The target is a DUF4968 domain-containing protein from Bacteroidota, or possibly one domain of it. The site spans several strands and adjoining loops, and the binder is a helical minibinder of 64 residues.

Target sequence: MSNSLRLRFVTDSCLLVVKKNGKMVVLYTPFRVLTIVPVEGLTIHTQVYVDAVFHHQQYKLCFLINGKLYPYNYFQINVSF

Starting binder: DDGLSKADRELVEFNYNEAKEVMKELPRKTARRIFREMVRLMAKKSPRMARALGRLIREAMAAQ

In silico complex, binder last:
Amino acid sequence: MSNSLRLRFVTDSCLLVVKKNGKMVVLYTPFRVLTIVPVEGLTIHTQVYVDAVFHHQQYKLCFLINGKLYPYNYFQINVSF
Amino acid sequence: DDGLSKADRELVEFNYNEAKEVMKELPRKTARRIFREMVRLMAKKSPRMARALGRLIREAMAAQ
Repeated sequence: MSNSLRLRFVTDSCLLVVKKNGKMVVLYTPFRVLTIVPVEGLTIHTQVYVDAVFHHQQYKLCFLINGKLYPYNYFQINVSF
Repeated sequence: DDGLSKADRELVEFNYNEAKEVMKELPRKTARRIFREMVRLMAKKSPRMARALGRLIREAMAAQ
């Protein structure tokens, strides 16, 4: 059983989440994520909705939340599959 | 010439690079299943982009 998640961006409206064992789920925007860093505009340890996903050269992925882009690693994606 | 804009080609290339990492990390059969899903999802946005992605992945798998 794998506890690791790999995030694969495909389009701006979905996120493919793949475990090391190869199981996968597609998250379609809007989807909920948990804030895990304290940043301006977000309250830490709260659920927020990702409205779109974008690839980024430096951060790999950014999430659009409430009209602003944030690096994806500011959030935790909790999926059970 | 695949007829893709620069932005669309960059998105295809990004997903191809992710697929190459999957090839390194997972068994070939599992990787193929993931690649089919990636191409299927991309086709919802653009069939042209999906064909370009699928071609690159098939070529990379044939080279293994």

Binder helix 1 lies along the target's Arg6, Arg8 and Phe9, while helix 2 covers a largely nonpolar surface that includes Val10, Cys14, Met24 and Val26. All structures here are computed, so every effect on binding is a prediction, not a measurement. Each round makes swaps in the parent, the best design so far.

Q: Is the variant with proline in place of Glu37 and glutamine in place of Leu41 a stronger binder?

A: No, it is predicted to be much weaker. In the parent's helix 2, Glu37 rests against target Met24, and Leu41 nestles among target Val10, Cys14, Leu16 and Val26. The variant cannot be placed reliably. Proline may disrupt the helix, and polar glutamine may suit that greasy patch poorly.

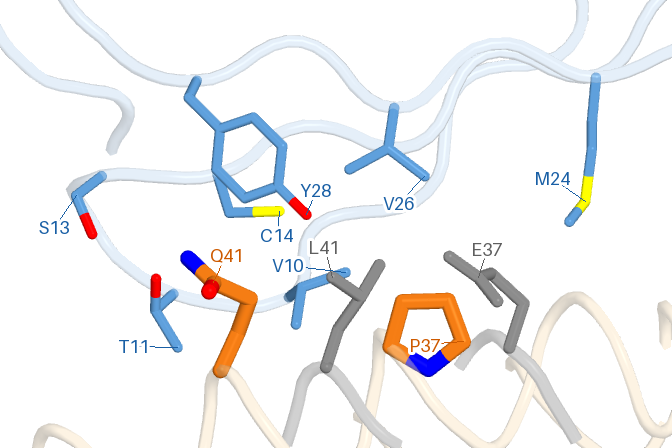
Glutamine in place of Leu41 and proline in place of Glu37, with old side chains gray, new ones orange, and target residues including Val10, Met24 and Val26 blue. In every panel, a dashed line is a polar contact in that particular model; the text goes by what most predictions agree on, which may be fewer bonds.

Q: What is your best estimate for alanine in place of Glu25 with tryptophan in place of Arg33: is binding strengthened, weakened or preserved?

A: Weakened, by this estimate. Glu25 on helix 1 forms salt bridges with target Arg6 and Arg8, while Arg33 on helix 2 hydrogen-bonds to the backbone of target Gly22 and touches Met24. No dependable bound structure emerges, and either loss could be responsible.

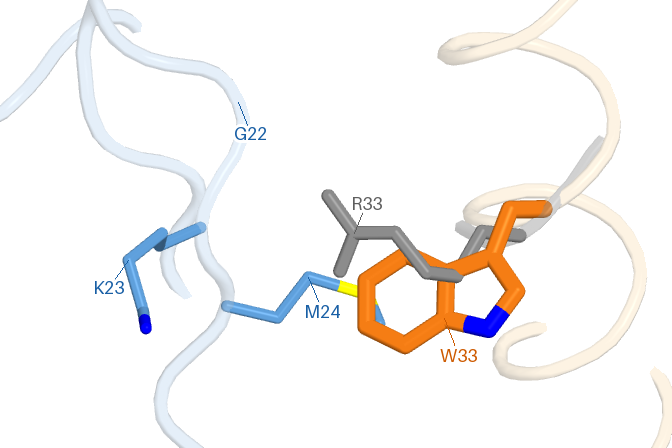
Tryptophan in place of Arg33, beside target Gly22, Lys23 and Met24.

Q: Can you tell whether lysine in place of Met38 affects binding?

A: It seems to: predicted binding weakens. Met38 on helix 2 only grazes target Val10 and Leu16. Lysine gains a hydrogen bond to the backbone of target Phe9 but brings its positive charge near Arg8, and repulsion probably outweighs the gain. Elsewhere, binder Ile34 picks up target Met24, and binder Phe14 loses target Leu61.

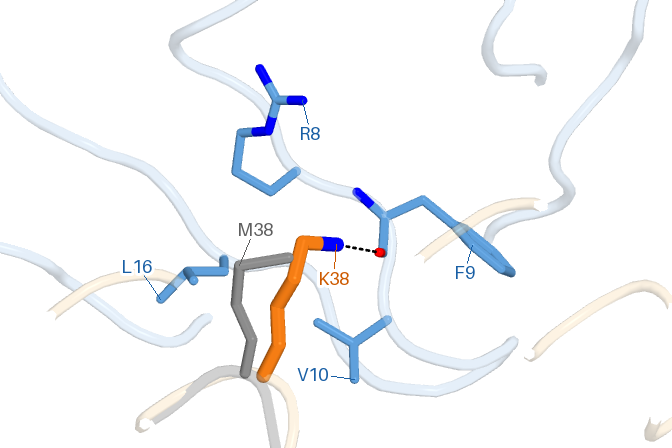
Lysine in place of Met38, with target Arg8, Phe9, Val10 and Leu16.

Q: Is tryptophan in place of both Glu18 and Met38 tolerated without loss of affinity?

A: No, predicted affinity falls sharply, and the binder's position becomes uncertain. Helix 1 gives up the salt bridge from Glu18 to target Arg8, and two bulky rings may crowd the interface.

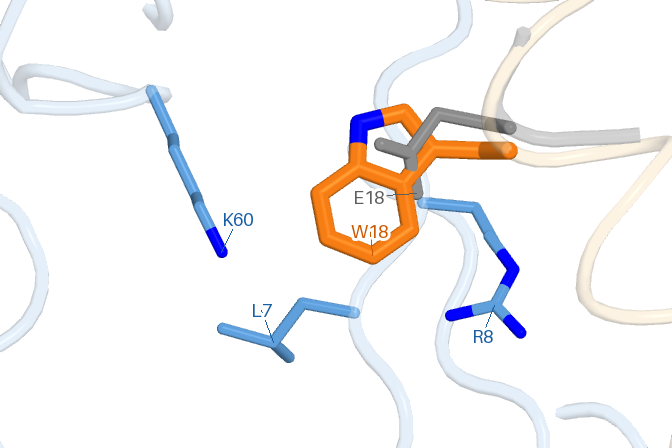
Tryptophan in place of Glu18, near target Leu7, Arg8 and Lys60.

Q: Do tyrosine in place of Ile34 and isoleucine in place of Leu41 make a stronger binder?

A: No, a far weaker one is predicted, with no convincing fit. Ile34 on helix 2 sits against target Val18, where tyrosine may be too large. Isoleucine keeps position 41 nonpolar but branches closer to the backbone, so shape could matter there too.

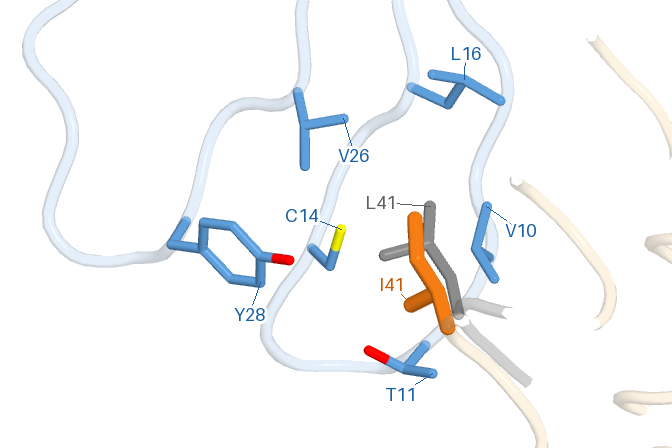
Isoleucine in place of Leu41, among target Val10, Cys14, Leu16 and Val26.

Q: Would you expect tyrosine in place of Glu18 and tryptophan in place of Leu41 to strengthen, weaken or preserve binding?

A: They weaken it greatly, by this estimate. Tyrosine cannot reproduce the salt bridge to target Arg8, and tryptophan may overfill leucine's space by target Cys14 and Val26. Without a trustworthy model of the complex, this is inference from the parent.

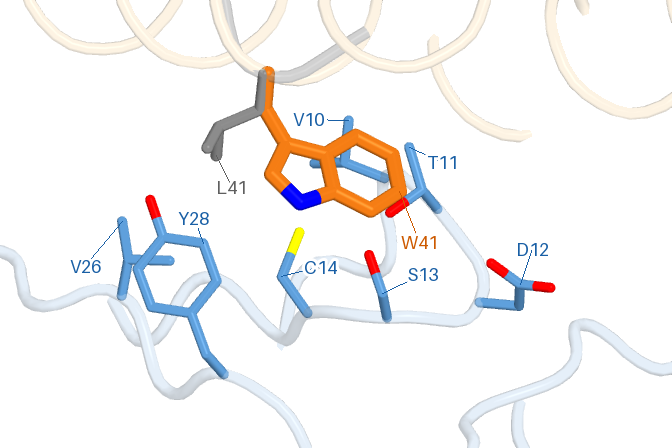
Tryptophan in place of Leu41, laid onto the parent's pose beside target Val10, Cys14, Val26 and Tyr28.

Q: Does phenylalanine in place of Leu26 affect how the binder binds?

A: It seems to: modelled binding improves. From the loop after helix 1, leucine reaches target Lys20, whereas phenylalanine spreads across Val18, Lys20 and Gly22. Binder Ile34 also gains target Met24. The broad ring appears to cover this surface better, and the variant becomes the parent.

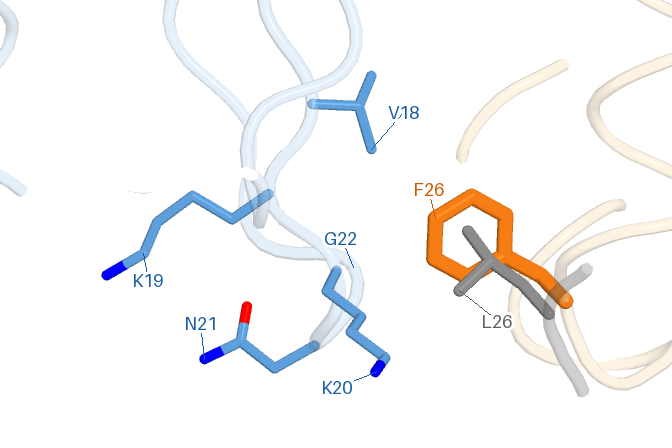
Phenylalanine in place of Leu26, with target Val18, Lys20 and Gly22.

Q: Are tyrosine in place of Asn15 and tryptophan in place of Phe26 tolerated?

A: No, much of the predicted affinity is lost. Asn15 on helix 1 hydrogen-bonds to the target backbone at Phe9 and Val10. Tyrosine keeps the Val10 bond, leans on Phe9 and His55, and bonds to His55, while tryptophan meets the same residues as phenylalanine. Binder Lys45 loses target Thr11, but these contacts hardly explain so large a drop.

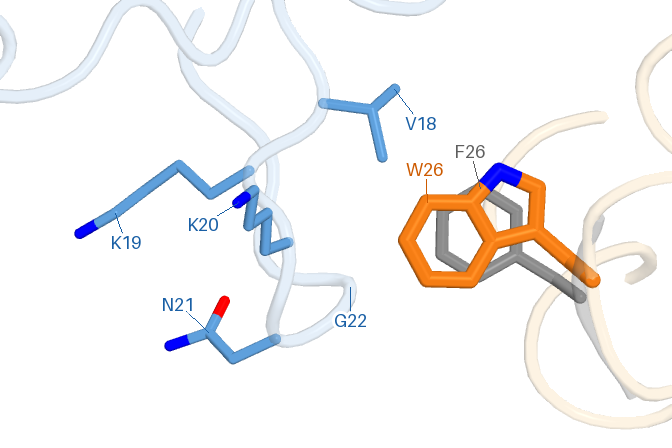
Tryptophan in place of Phe26, with target Val18, Lys20 and Gly22.

Q: Is the binder stronger with glutamine in place of Val22 and tyrosine in place of Leu41?

A: No, it is computed to be far weaker and finds no clear placement. Val22 on helix 1 lies against target Arg8, and Leu41 occupies the nonpolar patch. Both swaps add size and polarity where compact hydrocarbon may fit better.

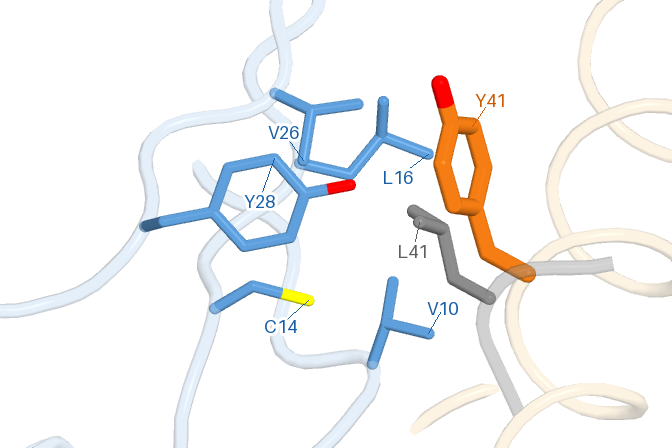
Tyrosine in place of Leu41, among target Val10, Cys14, Leu16 and Val26.

Q: What would you estimate for glutamine in place of Asn15 and isoleucine in place of Val22: stronger, weaker or preserved binding?

A: Preserved, by this estimate. Glutamine still bonds to the backbone of target Phe9 and touches Val10, and isoleucine still meets target Arg8. Similar chemistry seems to do similar work, though binder Glu37 loses target Leu16. The parent stays.

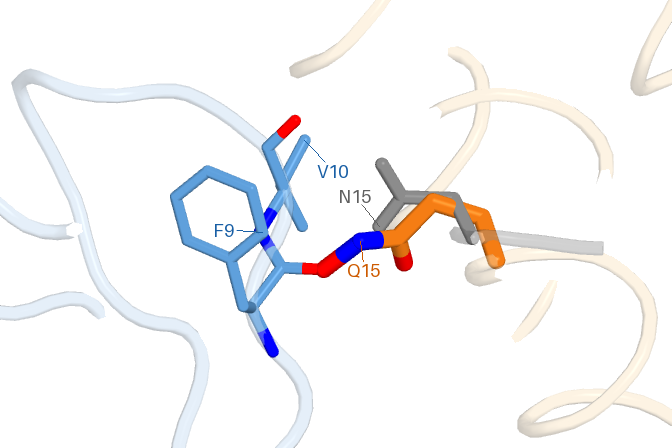
Glutamine in place of Asn15, beside target Phe9 and Val10.

Q: Can you tell whether valine in place of Glu37 and glutamate in place of Lys44 affect binding?

A: They seem to: predicted binding improves. Valine keeps the contacts with target Leu16 and Met24, nonpolar neighbours that plausibly prefer it to an acid. Glutamate retains the hydrogen bond to target Tyr28 and also settles against that residue, while binder Leu41 loses target Leu16. Either helix 2 swap could be responsible, and both carry forward.

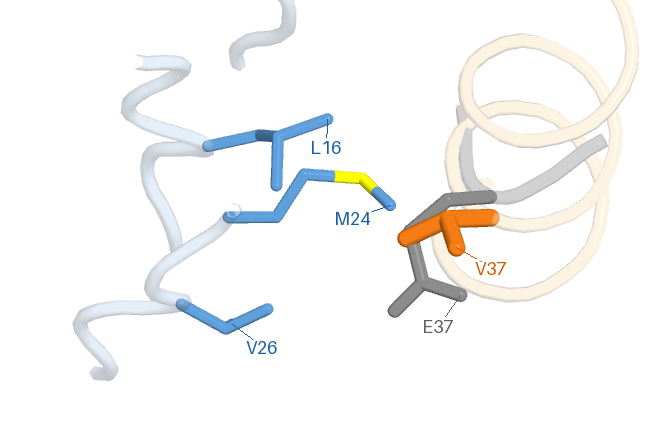
Valine in place of Glu37, with target Leu16, Met24 and Val26.

Q: Are leucine in place of Phe26 and tyrosine in place of Leu41 tolerated without loss of affinity?

A: No, a large loss is predicted, with no reliable bound arrangement. The first swap removes the ring that covers target Val18, Lys20 and Gly22. The second again puts a bulky group by target Cys14 and Val26, probably compounding the damage.

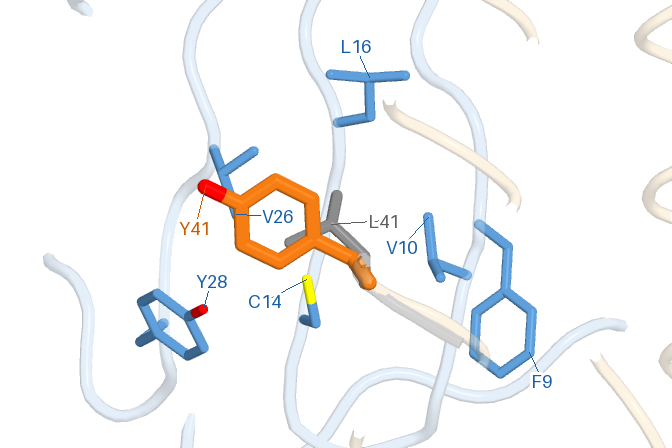
Tyrosine in place of Leu41, near target Val10, Cys14, Val26 and Tyr28.

Q: Does valine in place of Ile34 give a stronger binder?

A: No, it is expected to bind about as well. Both side chains reach target Val18 and Met24, so isoleucine's extra carbon appears dispensable. The parent keeps Ile34.

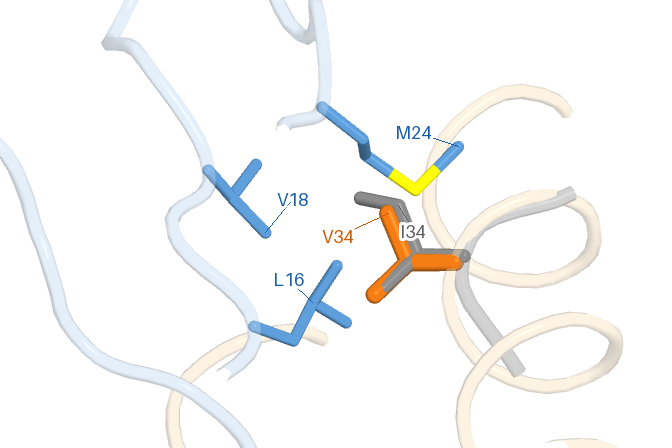
Valine in place of Ile34, with target Leu16, Val18 and Met24.

Q: By your estimate, do alanine in place of Tyr16 and arginine in place of Pro47 strengthen, weaken or preserve binding?

A: They strengthen it, by this estimate. Neither position 16 in helix 1 nor position 47 in helix 3 touches the target consistently, before or after, so contacts do not explain the gain. An effect on the binder's own fold is possible. Both swaps join the parent.

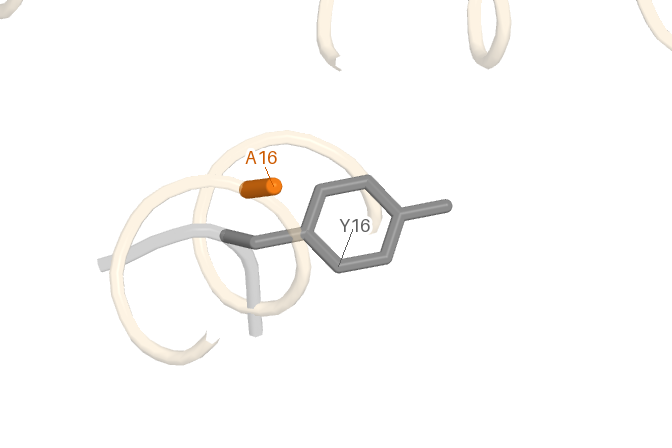
Alanine in place of Tyr16, with no target residue close enough to draw.

Q: Do leucine in place of Val22 and tyrosine in place of Lys45 affect binding?

A: They seem to: computed binding weakens. Position 22 shifts from target Arg8 to Leu7, while tyrosine keeps lysine's contact with target Thr11. Binder Glu18 gains a salt bridge to target Lys60, but binder Glu44 no longer nestles against target Tyr28. A shifted fit, or losing positive charge near target Asp12, may be the cost.

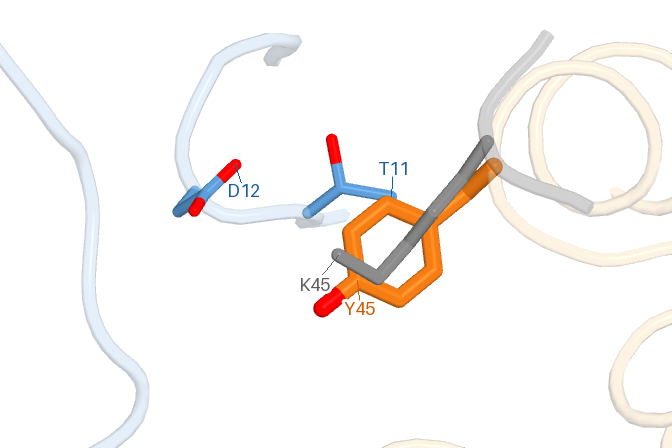
Tyrosine in place of Lys45, beside target Thr11 and Asp12.

Q: Are methionine in place of Leu11 and histidine in place of Thr30 tolerated?

A: Yes, and predicted affinity even improves. On helix 1, methionine keeps target Phe9 and extends to Thr11. On helix 2, threonine merely brushes target Asn21 and Gly22, whereas histidine lies against both and bonds to the Asn21 backbone. Although binder Val37 loses target Leu16, both swaps are kept.

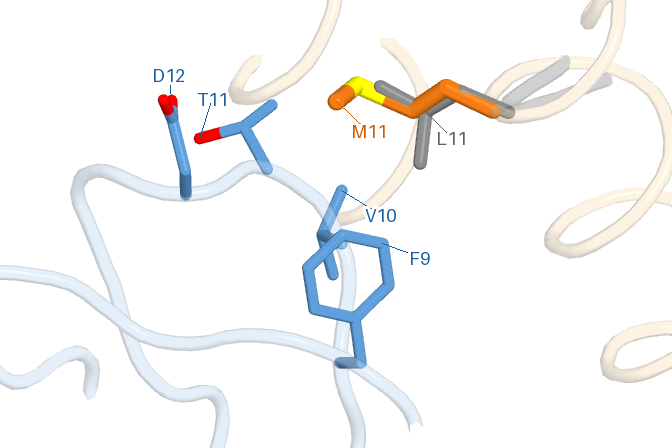
Methionine in place of Leu11, with target Phe9, Val10 and Thr11.

Q: Is the binder stronger with threonine back in place of His30?

A: No, it is predicted to bind about as well. The hydrogen bond to target Asn21 disappears, and binder Ile34 loses target Val18, at little apparent cost. This suggests that Met11 supplies most of the previous round's gain. The parent retains His30.

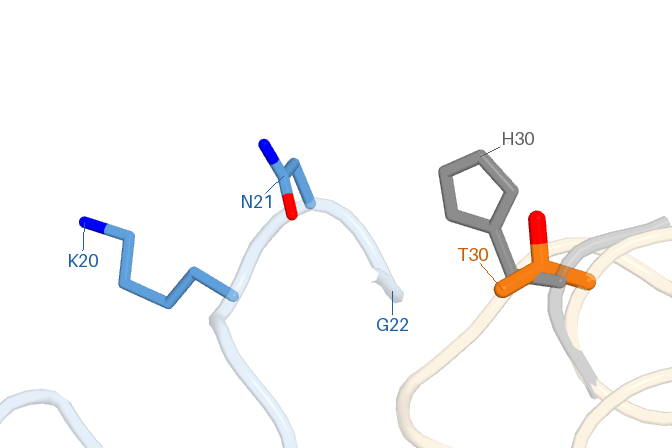
Threonine in place of His30, near target Lys20, Asn21 and Gly22.

The best design carries Met11, Ala16, Phe26, His30, Val37, Glu44 and Arg47. It is predicted to bind far better than the starting binder, through a confidently modelled interface.

Final binder: DDGLSKADREMVEFNANEAKEVMKEFPRKHARRIFRVMVRLMAEKSRRMARALGRLIREAMAAQ

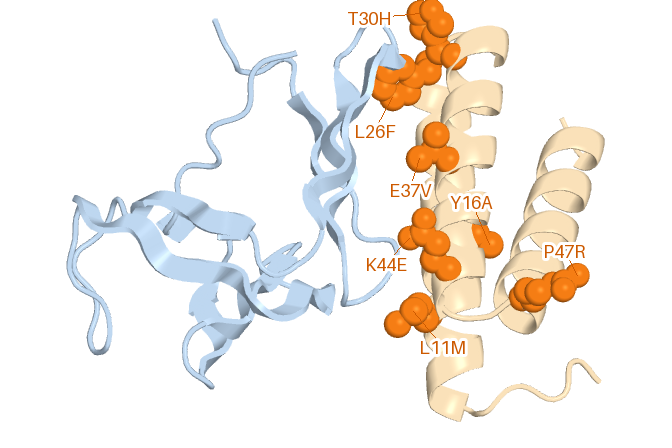
The whole final complex, with the target pale blue, the binder pale orange, and side chains that differ from the start as orange spheres.

What, then, does this target want? Along binder helix 2, the predictions favor leucine at 41 against target Val10, Cys14, Val26 and Tyr28, with modest nonpolar side chains at 34 and 37 by target Met24. At the edge, Glu44 meets target Tyr28 and Lys45 pairs with target Asp12. In the binder's loop, phenylalanine at 26 is the one gain shown by a lone swap.

Along helix 1, they favor methionine at 11 and the original Phe14 against target Phe9, an amide at 15 for the target backbone, and valine or isoleucine at 22. Acids at 18 and 25 complement target Arg8, with Glu25 also reaching Arg6.

The predictions argue against positive charge at binder position 38 and, more tentatively, against removing those acids, putting proline within helix 2, or adding large rings indiscriminately. Every variant that replaces Leu41 fares far worse in prediction, although each also carries a second swap, so that leucine is best left in place.